User: What surface does this minibinder cover on its target, a YbaK/aminoacyl-tRNA synthetase-associated domain-containing protein?

Target: MQSEETLNGSALLASVQSAVATHGIVHEVMACPAELADTAEFCAHFGVSLEQSANTIVVTSKKVDPPHYAICVVLGTTRLDVNKKVKELLGVKRASFADADTTTALTGMEIGGVTAIGVRDLPIYIDSAVMEQTYVVMGGGNRTSKVRLDPRELAKLPGAAIVEGLANPKD

Starting binder: MSQEEIERYADSLGQMDKKNIAQLAIREMGKEGISDEKYDVYRRLSLVLMERLKEYIDEEDLEELKEVFREAVRAYERSR

Expert: The site spans several strands, neighbouring loops and a short stretch of helix. All structures and binding effects here are inferred by computation, not observed. Each trial makes a replacement in the template, the best binder so far. The starting design has no reliable pose on the target, so its contacts are unknown.

User: The first trial is p.Glu55Asp, in the binder's third helix. Does it weaken binding?

Expert: Yes, it is predicted to. Aspartate keeps the charge on a shorter side chain, but neither version docks convincingly, so contacts offer no explanation.

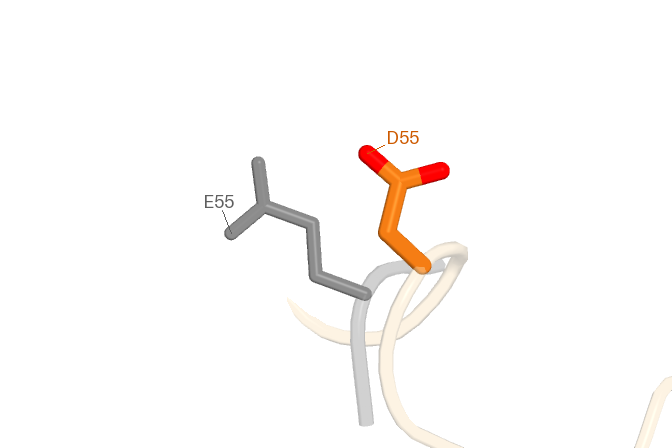
Close-up of p.Glu55Asp, with the old side chain gray and the new one orange; target residues, blue in these close-ups, are too distant to appear here. Throughout, dashed lines are the polar contacts of just the one model drawn; some don't hold up in repeat predictions, and the text doesn't count them.

User: What would you expect from p.Gln23Ser, in the second helix?

Expert: Expect weaker binding, likely. Serine has less reach than glutamine, though without a dependable pose I can't say that is the cause.

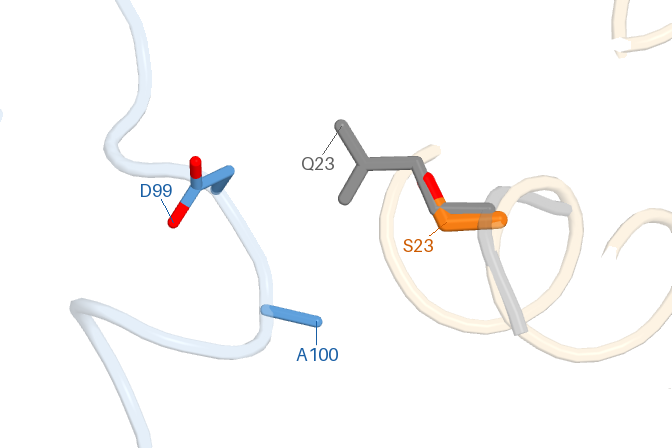
The p.Gln23Ser replacement with target Asp99 and Ala100.

User: Might p.Gly14Ala, in a loop, make this a weaker binder?

Expert: Yes, a weaker one by prediction. Alanine restricts backbone shapes that glycine allows, which could matter in a loop, but the pose remains uncertain.

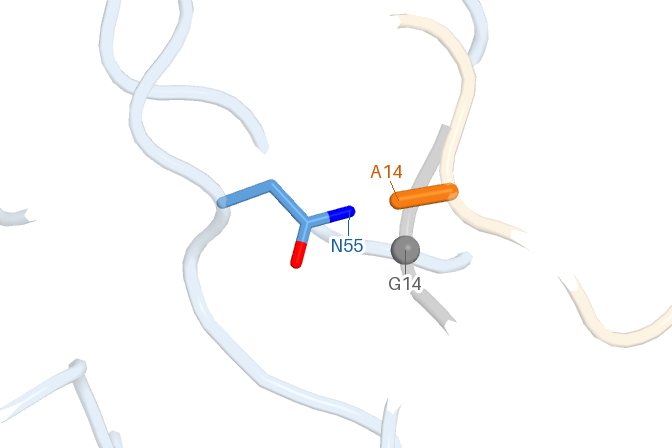
The p.Gly14Ala replacement with target Asn55.

User: Does p.Leu24Met, in the second helix, weaken binding?

Expert: The prediction says it does. Methionine is still hydrophobic but more flexible, and there is no trustworthy interface to interpret.

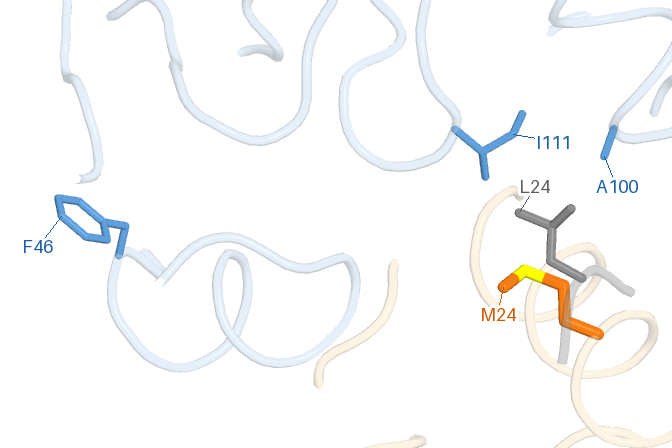
The p.Leu24Met replacement with target Phe46, Ala100 and Ile111.

User: What should I expect from p.Ile57Met, in the loop after the third helix?

Expert: Probably weaker binding. A branched side chain becomes an unbranched one, again with no settled pose to explain the result. The starting design remains the template.

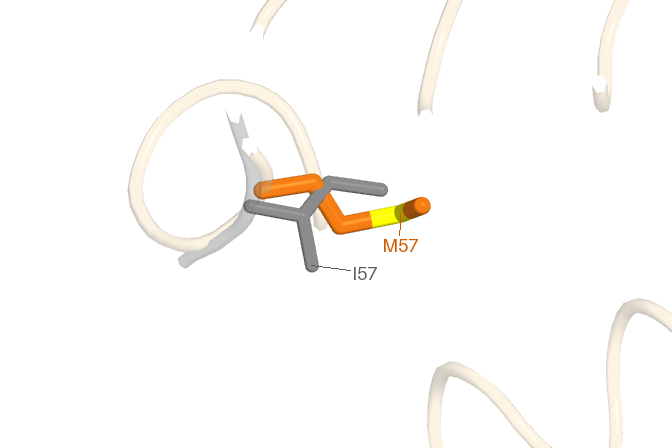
The p.Ile57Met replacement, with no target residue close enough to draw.

User: Can you tell me whether p.Val68Ala, in the fourth helix, makes a weaker binder?

Expert: Not weaker; far stronger, in fact, according to the prediction, and the binder now has a defined pose. Ala68 makes no consistent contact with the target, so the effect is presumably indirect. The smaller, helix-friendly residue may let the binder's helices settle differently. This becomes the template.

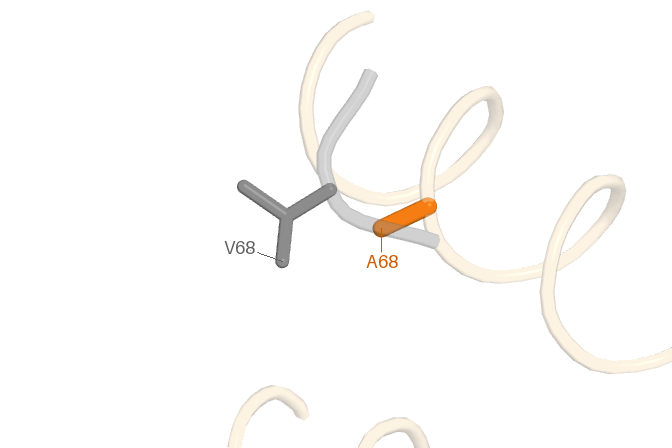
The p.Val68Ala replacement, with no target residue close enough to draw.

User: In this template, Met16 of the second helix rests against target Ile57, Val58, Phe97 and Val114. Does p.Met16Leu weaken binding?

Expert: Yes, the predicted loss is large, and the pose becomes unreliable. This hydrophobic patch may need methionine's long, flexible chain, which can fit where branched leucine cannot.

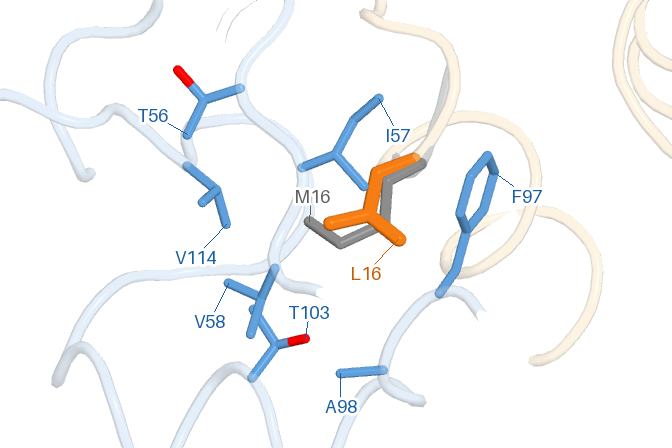
The p.Met16Leu replacement with target residues including Ile57, Val58, Phe97 and Val114.

User: Binder Leu13, in a loop, only grazes target Gly112. What would you expect from p.Leu13Ile?

Expert: Expect much weaker binding, with no clear pose. So slight a contact hardly explains that. Isoleucine branches nearer the backbone and might distort the loop leading into the second helix.

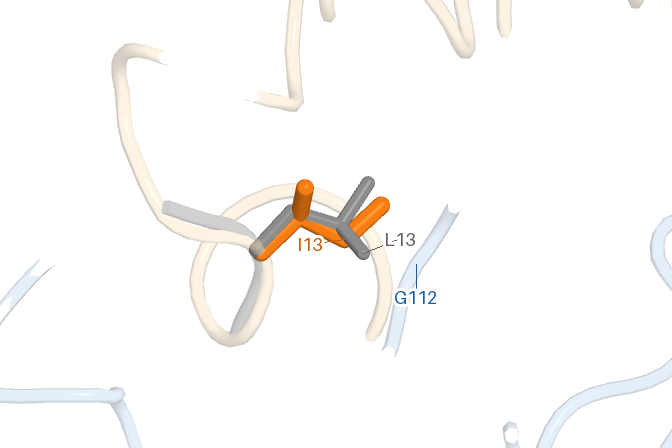
The p.Leu13Ile replacement with target Gly112.

User: Asp17, in the second helix, lies against target Gly112 and hydrogen-bonds to its backbone. I wonder whether p.Asp17Ser makes a weaker binder.

Expert: Yes, a much weaker one in the model, which no longer places it reliably. Serine is probably too short to reproduce the carboxylate's bond to that loop.

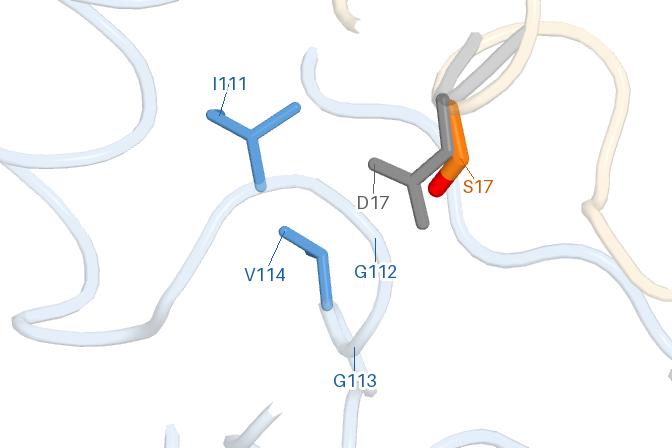
The p.Asp17Ser replacement with target Ile111, Gly112, Gly113 and Val114.

User: Met1, at the binder's tip, touches target Phe42. Does p.Met1Leu weaken binding?

Expert: No, predicted binding looks about the same. Leu1 has no lasting contact with the target, suggesting that the Phe42 contact contributes little. The template keeps methionine.

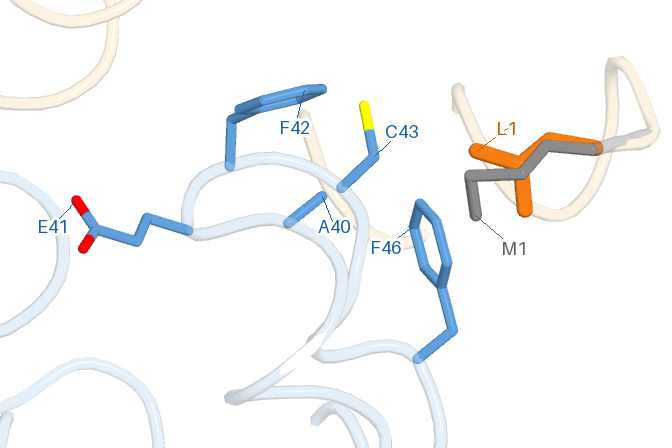
The p.Met1Leu replacement with target residues including Phe42 and Phe46.

User: Asn20, in the second helix, hydrogen-bonds to the backbone of target Ala98 and sits against target Asp99 and Ala100. What would p.Asn20Leu do?

Expert: Expect far weaker binding and an uncertain pose. Leucine is similar in size but its side chain cannot hydrogen-bond, so it likely leaves a target backbone group covered without a partner.

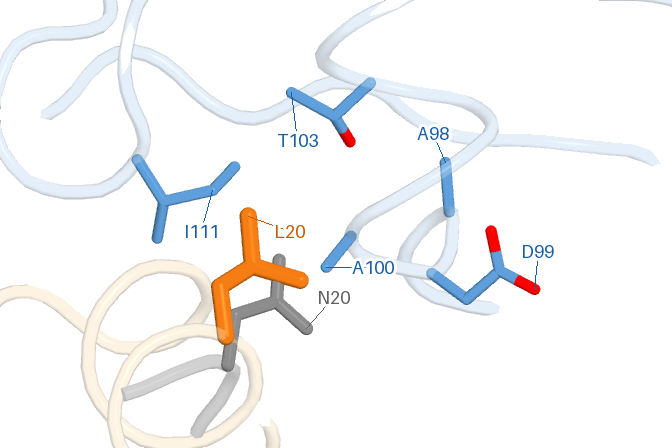
The p.Asn20Leu replacement with target Ala98, Asp99, Ala100, Thr103 and Ile111.

User: Binder Leu24 now leans on target Ala100. Would p.Leu24Asn make a weaker binder?

Expert: Yes, much weaker by prediction, with no dependable pose. A polar amide probably suits this nonpolar contact poorly. Methionine also fared worse here, albeit in the poorly placed starting design, so leucine's shape may matter too.

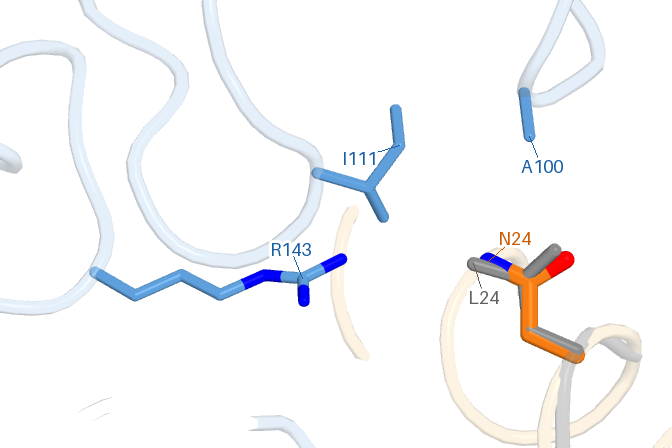
The p.Leu24Asn replacement with target Ala100, Ile111 and Arg143.

User: Tyr56, in the third helix, hydrogen-bonds to the backbone of target Gly76 and, through its own backbone, to target Arg79. It also lies against target Lys170 and hydrogen-bonds to it. Does p.Tyr56Trp weaken binding?

Expert: Yes, greatly in the prediction, and the pose is no longer clear. Tryptophan lacks the hydroxyl and is bulkier, so it likely disrupts this polar network.

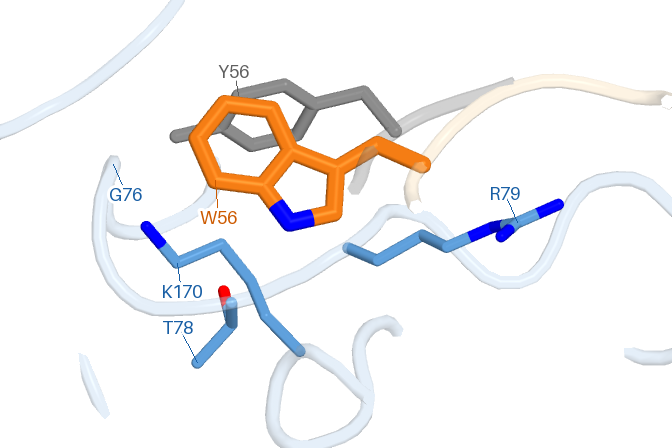
The p.Tyr56Trp replacement with target Gly76, Thr78, Arg79 and Lys170.

User: Lys54, in the same helix, just brushes target Arg79. What would you expect from p.Lys54Leu?

Expert: Much weaker binding, probably, and no settled pose. That faint contact doesn't account for it. Losing a charge may affect the binder's own structure.

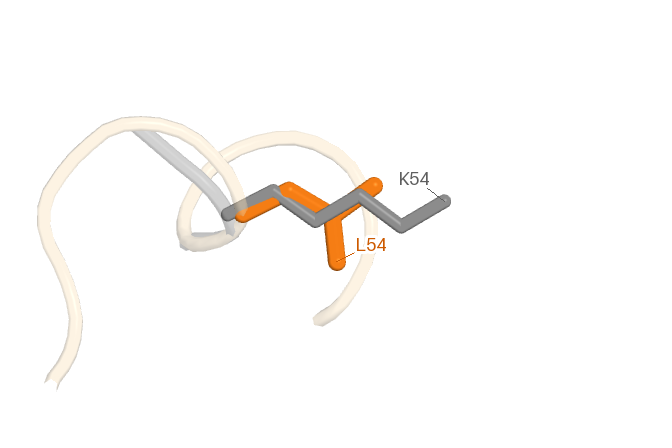
The p.Lys54Leu replacement, with no target residue close enough to draw.

User: Lys19, in the second helix, lies against target Phe97. Might p.Lys19Tyr make a weaker binder?

Expert: Not weaker; it is predicted to be stronger, and it is carried forward. Tyr19 also meets Phe97, where an aromatic ring plausibly fits better than lysine's chain.

Other contacts shift, and may contribute. Binder Asn20 trades target Asp99 for Ile111, while binder Gln23 gains contact with target Asp99 and a hydrogen bond to the Ala100 backbone. Binder Met16 loses target Val114, and binder Glu55 loses target Lys170.

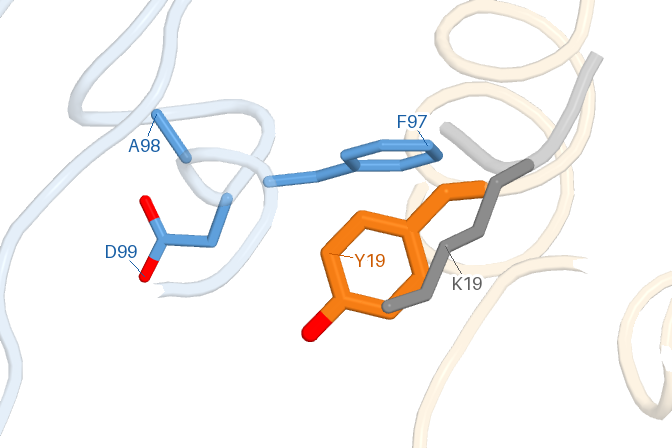
The p.Lys19Tyr replacement with target Phe97, Ala98 and Asp99.

User: Which design is best overall?

Expert: The one carrying p.Lys19Tyr+p.Val68Ala. It is predicted to bind far better than the start, with a confidently modelled interface.

Final binder: MSQEEIERYADSLGQMDKYNIAQLAIREMGKEGISDEKYDVYRRLSLVLMERLKEYIDEEDLEELKEAFREAVRAYERSR

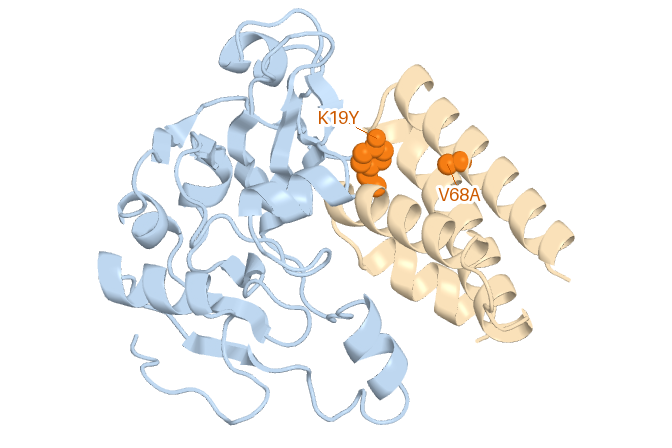
The whole final complex, with the target pale blue, the binder pale orange and the side chains that differ from the start as orange spheres.

User: So what does this target want from a binder?

Expert: The predictions favor a second helix that combines hydrophobic packing with hydrogen bonds to the target's backbone. For packing, that means flexible Met16 against target Ile57 and Val58, aromatic Tyr19 on target Phe97, and Leu24 on target Ala100 and Ile111. For hydrogen bonds, it means binder Asp17, Asn20 and Gln23 reaching target Gly112, Ala98 and Ala100, respectively. Binder Gln15, never varied, adds bonds to target Asn55, Thr78 and Leu80.

Alongside, binder Tyr56 supplies a ring and a hydroxyl near target Arg79, Phe97 and Lys170. Modelled salt bridges join binder Glu55 to target Arg79, binder Arg27 to target Asp101, and binder Asp58, Glu60 and Asp61 to target Arg94, though only Glu55 among these was varied. Off the interface, small alanine is favored at binder position 68.

The predictions argue against leucine at binder positions 16, 20 or 54, a shorter side chain at 17, a polar amide at 24, tryptophan at 56 and isoleucine at 13, even though several of these look conservative or barely involve the target.